# Antibody Fv variants against ribosomal protein uL18

The target is uL18, a protein of the large ribosomal subunit of Xanthomonas oryzae pv. oryzae. The site is a stretch of beta sheet with exposed hydrophobic side chains, bordered by loops and basic residues. Nothing here is measured: all structures and outcomes come from computational prediction.

Target sequence: MSINKNIARLRRAKSTRSHIRDLGVARLSVLRTGQHLYAQVFTADGSKVIAAANTLQADVKDGLKNGKNSDAAVKVGKLIAERAKAAGIEKVAFDRSGYRYHGRIKALADAAREGGLQF

Starting Fv: VH: QVQLVQSGAEVKKPGSSVKVSCKASGYTFSRHAINWVRQAPGQGLEYLGIIYLRFDATNYNEKFKGRVTITADKSTSTAYMELSSLRSEDTAVYYCARAAITGGGIVLGMDVWGQGTMVTVSS VL: DVVMTQSPLSLPVTLGQPASISCRSSQSLLDDDGDDLLYWFQQRPGQSPRRLIYQASNRDSGVPDRFSGSGSGTDFTLKISRVEAEDVGVYYCMQGLDDPYTFGQGTKLEIK

Modelled complex:
């Protein structure tokens, strides 16, 4: 008996996005393209970027052909956690609504948690 | 209505630069991306690059590395493409095109196009 | 760069008859989330391109249902079930997986 947990998660993520804005918690947002992955931590109202990391940055690109694989996503996840914590942010709300939680998104999120970002 | 309105036609000499503007309306400019694509007379479409406005990030076709610069002014909802060291083979219609970004951060490219800007490079 | 090859390059069609355009890529367009990053555009004479299909098979809002996209991996097809006069123009496929994004050569659809 297998339940599609991804569908339930997607529905909860939509509700969570609305609730996040109301609580005033900093947000982790991800942009996924065919070749690159971008991460930002920003204020709850979206007005200020607190930390950013992406696969176009030199310290992520070193030794990689492009930013579309899980190794690149791991590097971005570690960097966003490091940079957010350096800015005094440890807790974020992670918005991944509209995604299946797998692939590059999962790799980024797992690496960010291993780096100490709580969500 | 989502609209992209581009600047007017330009005639340029070889070796000079051109800067084409693309003014967006009808949507939140800073949430999405703007691509640039060109089409030489009687030819197909050629991709130049993109700016992701929320992330202040650009990505360029390596063919044009060093000659193309894509910028934007969020206060006027306007993107720009500048092409330098112009040659006669740069004669083309230049298009801007929006890439819609879903609420989940997925880029769905080139859903709305500008009317095009003819750039003619002649001696 | 990913090479996109369209076939045919010229497509004369009788009004009311079906049309089919092939697009092949030099590598798989399937991303690690299971989406094929293949797009179809229509360019009518004298106009800007218009997106018809995104991610291989999703029809844009306002695009007639006689247009459909199919395929996966490296082989993709745009079909028009019954060609109308307004369908005259050039059709392009584009891949959005690898930089730089690349287009097929175009297929000129004409009414014969």
């Amino acid at each position: 008996m297998s339940i599609n947990k991804n569908i339930a998660r997607l529905r909860r993520a939509k509700s969570t996005r609305s609730h996040i804005r109301d609580l005033g918690v900093a947000r982790l947002s991800v942009l996924r393209t065919g070749q690159h992955l971008y991460a930002q931590v920003f204020t709850a109202d979206g007005s200020k970027v607190i930390a950013a990391a992406n696969t176009l940055q030199a310290d992520v690109k070193d030794g990689l052909k492009n930013g579309k694989n899980s190794d690149a996503a791991v590097k971005v996840g570690k960097l966003i956690a490091e940079r957010a914590k350096a800015a005094g942010i440890e807790k974020v709300a992670f918005d991944r609504s509209g995604y299946r939680y797998h692939g590059r998104i999962k790799a980024l999120a797992d690496a960010a948690r291993e780096g100490g970002l709580q969500f | 209505q989502v609209q992209l309105v581009q600047s007017g036609a330009e005639v340029k000499k070889p070796g000079s630069s051109v800067k084409v503007s693309c003014k967006a309306s009808g949507y939140t400019f800073s949430r999405h991306a703007i691509n640039w694509v060109r089409q030489a007379p009687g030819q197909g479409l050629e991709y130049l690059g993109i700016i992701y406005l929320r992330f202040d990030a650009t990505n360029y076709n390596e063919k044009f590395k060093g000659r193309v610069t894509i910028t934007a002014d969020k206060s006027t909802s306007t993107a720009y493409m500048e092409l330098s060291s112009l040659r006669s083979e740069d004669t083309a219609v230049y298009y801007c095109a929006r890439a819609a970004i879903t609420g989940g951060g997925i880029v769905l490219g080139m859903d709305v196009w500008g009317q095009g800007t003819m750039v003619t490079v002649s001696s | 760069d990913v090479v996109m090859t369209q076939s045919p390059l010229s497509l004369p069609v009788t009004l009311g008859q079906p049309a089919s355009i092939s697009c092949r890529s030099s590598q798989s367009l399937l991303d690690d989330d299971g989406d094929d990053l293949l797009y179809w555009f229509q360019q009518r004479p004298g106009q800007s391109p218009r997106r018809l299909i995104y991610q291989a098979s999703n029809r844009d809002s306002g695009v007639p249902d006689r247009f459909s996209g199919s395929g996966s991996g490296t082989d993709f097809t745009l079909k028009i079930s019954r060609v109308e006069a307004e369908d005259v123009g050039v059709y392009y496929c584009m891949q959005g997986l690898d930089d730089p994004y690349t287009f097929g050569q175009g297929t000129k659809l004409e009414i014969k």

Numbering is sequential along each chain, and binder residues are marked VH or VL. In the starting model, VH Tyr52, Phe55, Ala57, Ile101 and Val107 cover the patch around target Leu31 and Tyr38. VL Asp31, Asp32 and Asp33 pair with target Arg32 and Arg104, while VL Leu97 and Asp99 meet the target loop from Gly34 to His36.

1. Changing VH isoleucine 106 to methionine is predicted to be neutral, and the starting design stays. This CDR-H3 side chain leaves target Tyr99 for target Arg32, which loses its salt bridge to VL Asp31. New hydrogen bonds to target Gln35 and Arg9 elsewhere may offset the loss.

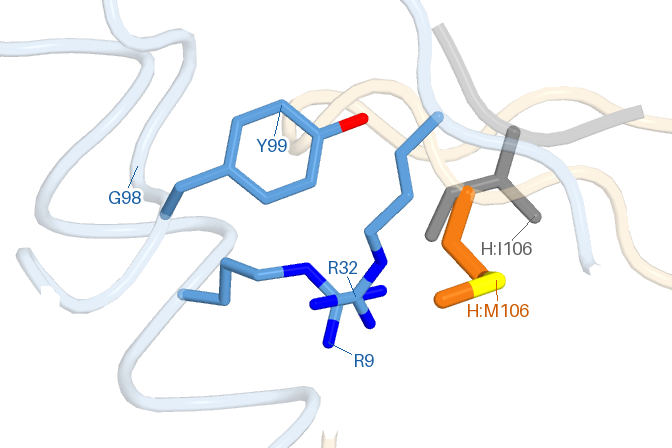
VH isoleucine 106 (gray) to methionine (orange), with target Arg9, Arg32, Gly98 and Tyr99 in blue. Each close-up shows one of several predicted models, with close polar atoms joined by dashes; the text counts only contacts that most of the models share.

2. A mutant combining VL aspartate 32 to glutamate, glycine 34 to aspartate and aspartate 98 to tryptophan is a better predicted binder and becomes the best design so far. In CDR-L1, the longer VL Glu32 keeps the salt bridge and hydrogen bond to target Arg104 and also lies against target Arg32, while VL Asp34 makes no consistent contact. In CDR-L3, VL Trp98 trades a salt bridge with target Lys68 for packing against target Gln35. No single change can be credited.

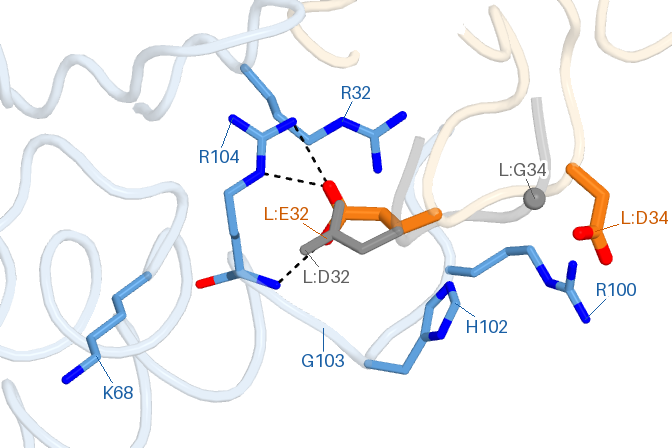
VL aspartate 32 to glutamate and glycine 34 to aspartate, with target residues including Arg32, His102 and Arg104.

3. Predicted affinity falls on changing VL glutamate 32 to tyrosine. The pose shifts, and the tyrosine abandons target Arg32 and Arg104 for target Leu64, Lys65, Asn66 and Asn69. An uncharged ring cannot form the salt bridge, and its new contacts apparently do not compensate.

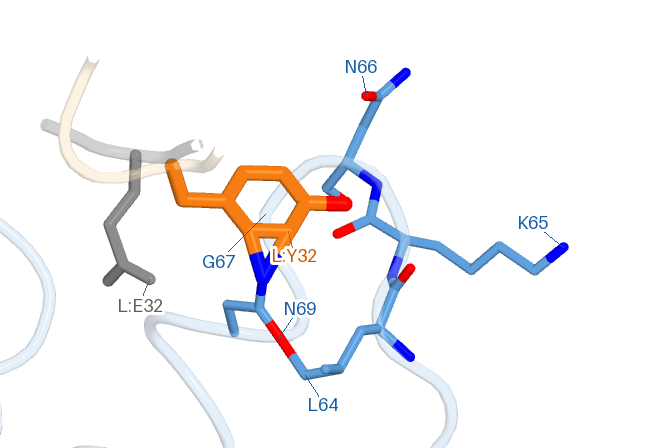
VL glutamate 32 to tyrosine near target Leu64, Lys65, Asn66 and Asn69, with the old binder overlaid on the new pose.

4. VH asparagine 59 to phenylalanine, in CDR-H2, is probably inferior by the score and is not kept. The asparagine rests against target Leu56, whereas the ring only grazes target His36. VL Trp98 also loses target Gln35. The added hydrophobic surface seems to find nowhere to bury itself.

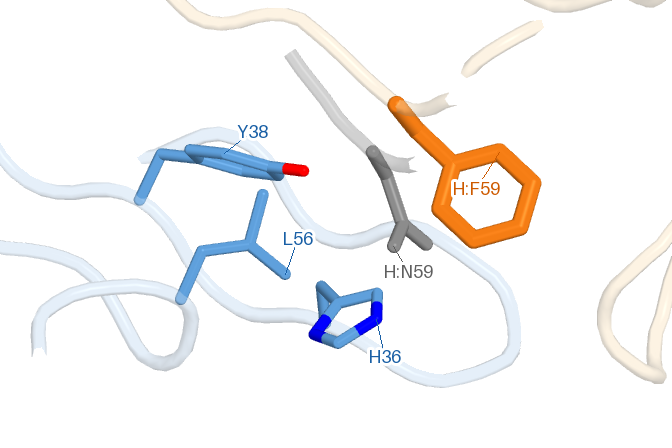
VH asparagine 59 to phenylalanine, with target His36, Tyr38 and Leu56.

5. VH threonine 58 to isoleucine leaves predicted affinity about level and is not carried forward. Both side chains merely brush target Leu56, so this CDR-H2 position is probably too peripheral for greater hydrophobicity to matter.

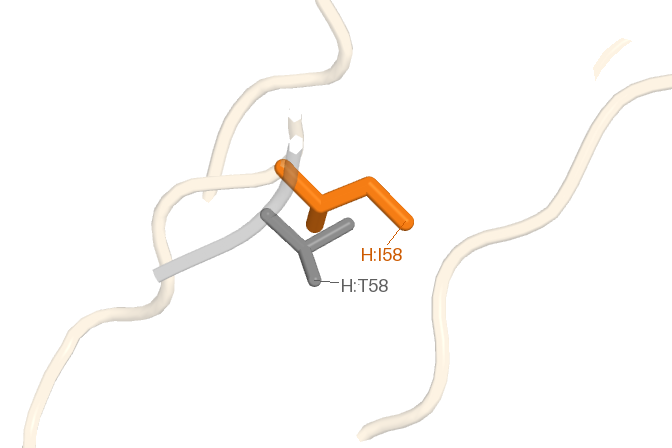
VH threonine 58 to isoleucine, with no target residue near enough to draw.

6. The mutant with VH isoleucine 106 changed to valine scores on a par with the best design so far, which stands. The shorter side chain contacts target Arg9 instead of Tyr99. As with methionine, the partner changes without consequence, suggesting that this position depends on no particular contact.

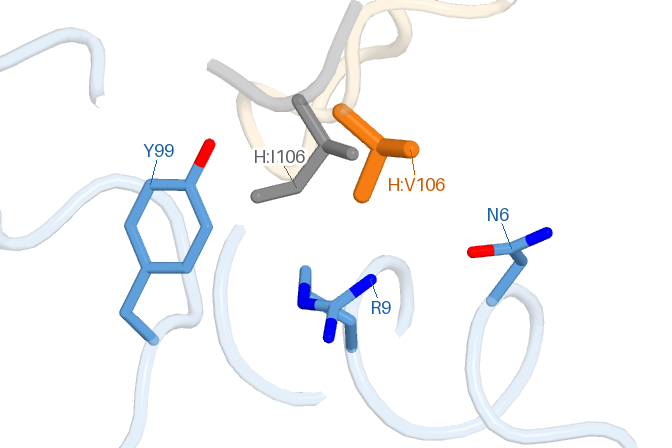
VH isoleucine 106 to valine near target Asn6, Arg9 and Tyr99, with the old binder overlaid on the new pose.

7. Reverting VL glutamate 32 to aspartate is predicted to be neutral, and glutamate stays. Aspartate gives up the hydrogen bond to the target Arg104 backbone but forms salt bridges with both target Arg32 and Arg104. Taken with the tyrosine mutant, this suggests that charge matters more here than length.

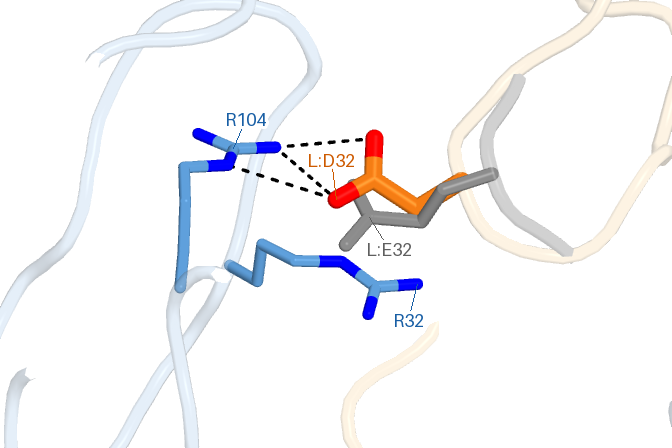
VL glutamate 32 to aspartate beside target Arg32 and Arg104, with the old binder overlaid on the new pose.

8. VL aspartate 33 to glutamate gives a comparable predicted binder and is not adopted. The longer acid retains target Arg32 and His102 and adds a salt bridge to target Arg100. However, the pose shifts and CDR-H3 loses contacts with target Tyr99, which may cancel the gain.

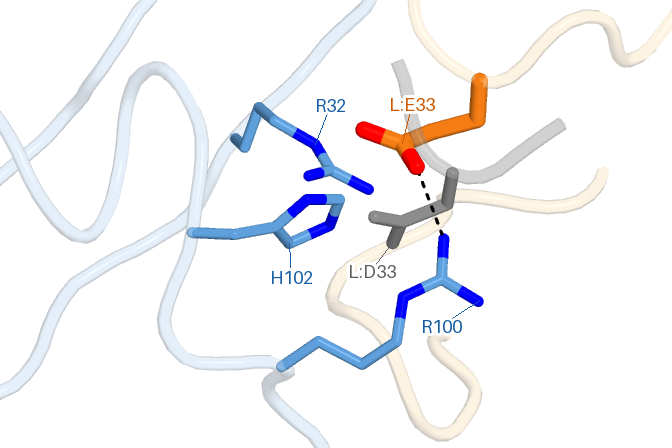
VL aspartate 33 to glutamate, with target Arg32, Arg100 and His102.

9. Changing VH alanine 57 to leucine is predicted to destabilize the complex. This CDR-H2 residue still sits against target Tyr38, but the binder moves, separating VH Tyr52 from that ring and VH Asn59 from target Leu56. Leucine seems to be accommodated at its neighbors' expense.

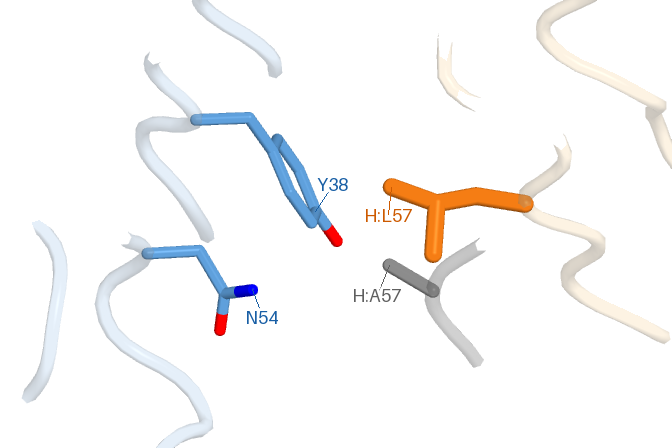
VH alanine 57 to leucine, with target Tyr38 and Asn54.

10. Together, VH phenylalanine 55 to methionine, VH valine 107 to phenylalanine and VL leucine 97 to threonine are predicted to be deleterious. VH Met55 keeps target Leu31, Tyr38 and Gln40 but misses Val30 and Ala39, which the flat ring also covers. VH Phe107 loses the valine's contact with target Leu31. VL Thr97 only skims target Gly34 and Gln35, without the backbone hydrogen bond. All three sites lose contacts, so the cost cannot be assigned to one.

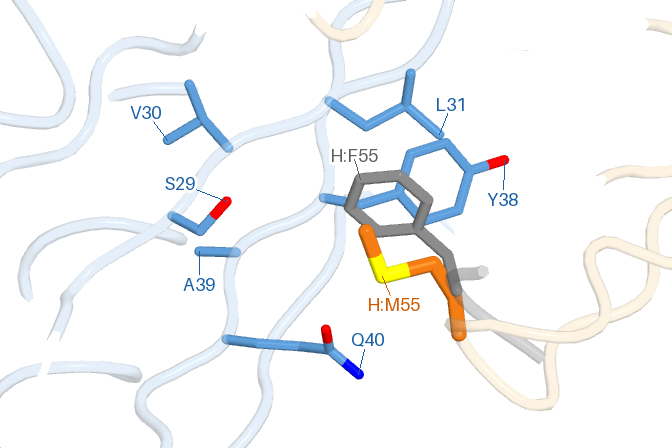
VH phenylalanine 55 to methionine, with target Ser29 to Leu31 and Tyr38 to Gln40.

11. VH alanine 57 to methionine yields a poorer predicted binder. Contact with target Tyr38 persists, but VH Arg54, Phe55 and Asn59 lose contacts with target Gln40, Ala39 and Leu56, respectively. Despite its flexibility, methionine appears to disturb the rest of CDR-H2.

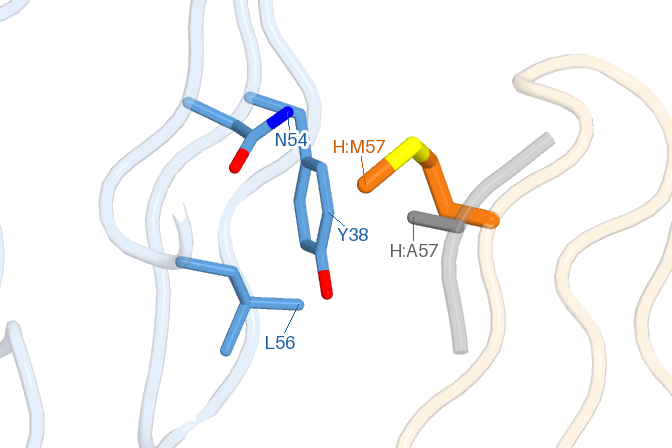
VH alanine 57 to methionine, with target Tyr38, Asn54 and Leu56.

12. VL leucine 97 to methionine is predicted to be slightly beneficial, and this mutant becomes the best design so far. Both residues lie against target Gly34 and make a backbone hydrogen bond to target Gln35. The contacts do not explain the small gain.

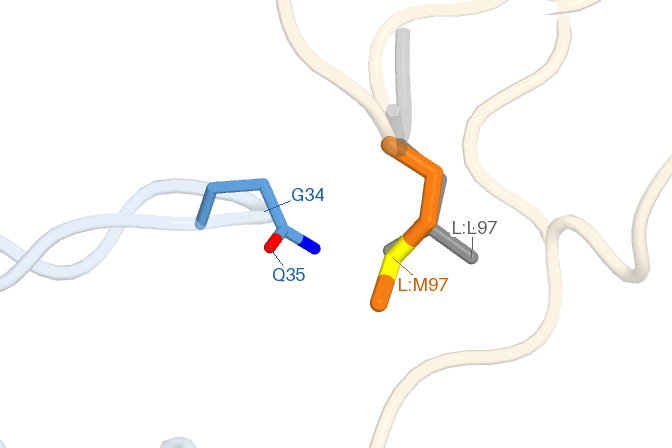
VL leucine 97 to methionine, with target Gly34 and Gln35.

13. With VH alanine 57 changed to isoleucine, predicted affinity holds steady, and alanine is retained. Isoleucine likewise meets target Tyr38. VH Asn59 again loses target Leu56, while VH Arg54 gains target Phe42. Size alone therefore cannot explain the leucine and methionine results. Isoleucine's branching near the backbone may fit more easily, though the contacts do not establish this.

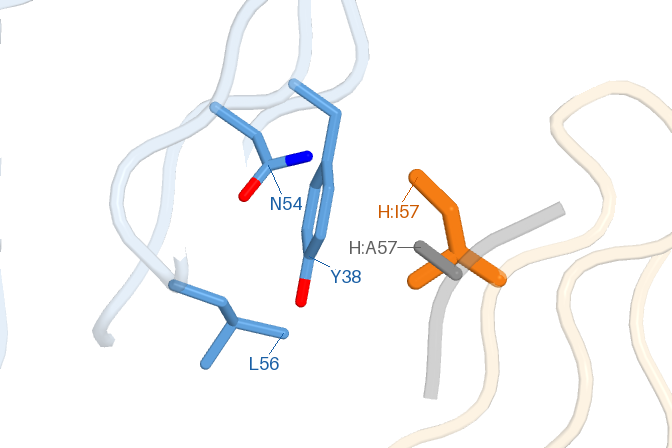
VH alanine 57 to isoleucine, with target Tyr38, Asn54 and Leu56.

14. Reverting VL tryptophan 98 to aspartate is neither superior nor inferior by the score, so tryptophan remains. Aspartate still contacts target Gln35 and restores the salt bridge to target Lys68, but VL Met97 loses its hold on target Gly34 and Gln35. The two arrangements appear to be an even trade.

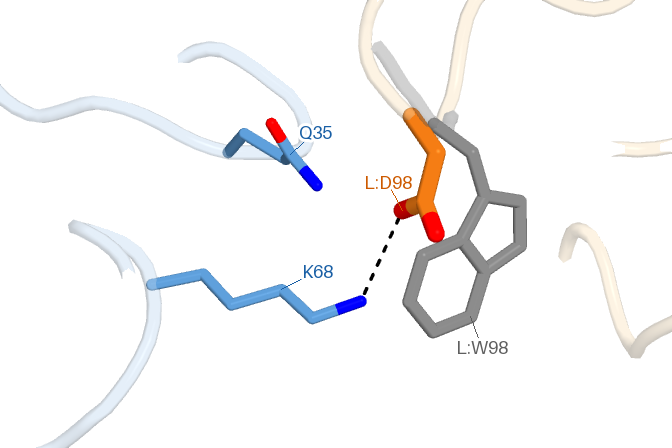
VL tryptophan 98 to aspartate near target Gln35 and Lys68, with the old binder overlaid on the new pose.

15. Changing VH arginine 54 to tyrosine is predicted to stabilize the complex, and the change is kept. The arginine places a positive charge close to target Arg27. Tyrosine preserves the backbone hydrogen bond to target Gln40 and settles against target Ser29 and Phe42. Relief of repulsion and added ring packing probably both contribute.

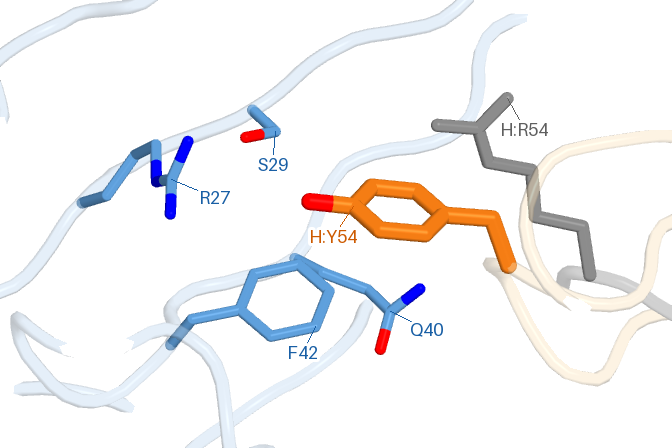
VH arginine 54 to tyrosine, with target Arg27, Ser29, Gln40 and Phe42.

The best design overall differs from the start by VH Tyr54 and VL Glu32, Asp34, Met97 and Trp98. It is a far better predicted binder than the starting Fv, and its interface is modelled with moderate confidence.

Final Fv: VH: QVQLVQSGAEVKKPGSSVKVSCKASGYTFSRHAINWVRQAPGQGLEYLGIIYLYFDATNYNEKFKGRVTITADKSTSTAYMELSSLRSEDTAVYYCARAAITGGGIVLGMDVWGQGTMVTVSS VL: DVVMTQSPLSLPVTLGQPASISCRSSQSLLDEDDDDLLYWFQQRPGQSPRRLIYQASNRDSGVPDRFSGSGSGTDFTLKISRVEAEDVGVYYCMQGMWDPYTFGQGTKLEIK

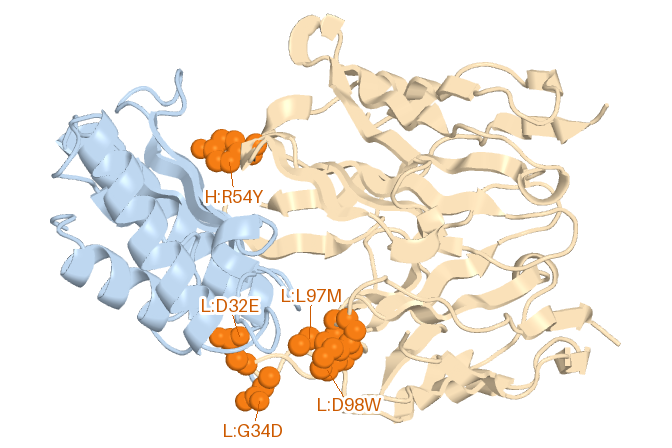
The final complex, with the target pale blue, the binder pale orange and the side chains that differ from the start as orange spheres.

The predictions favor a binder that covers the target's sheet with aromatic and aliphatic side chains. VH Tyr52, Phe55, Ile101 and Val107 surround target Leu31, and the two rings also meet target Tyr38. At VH 54, near target Arg27 and Phe42, an uncharged aromatic is preferred to a positive charge. VH 57 suits alanine and tolerates isoleucine, but disfavors leucine and methionine. Phenylalanine at VH 59 is probably best avoided, as are combined changes that thin the packing on the sheet and adjacent loop.

Opposite target Arg32 and Arg104, the predictions favor acids at VL 31 to 33. Either aspartate or glutamate serves at VL 32 and 33, whereas tyrosine at VL 32 is unfavorable. Against target Gly34 and Gln35, VL 97 suits a hydrophobic side chain, with methionine slightly ahead of leucine. VH 58, VH 106 and VL 98 show little preference among the residues tried.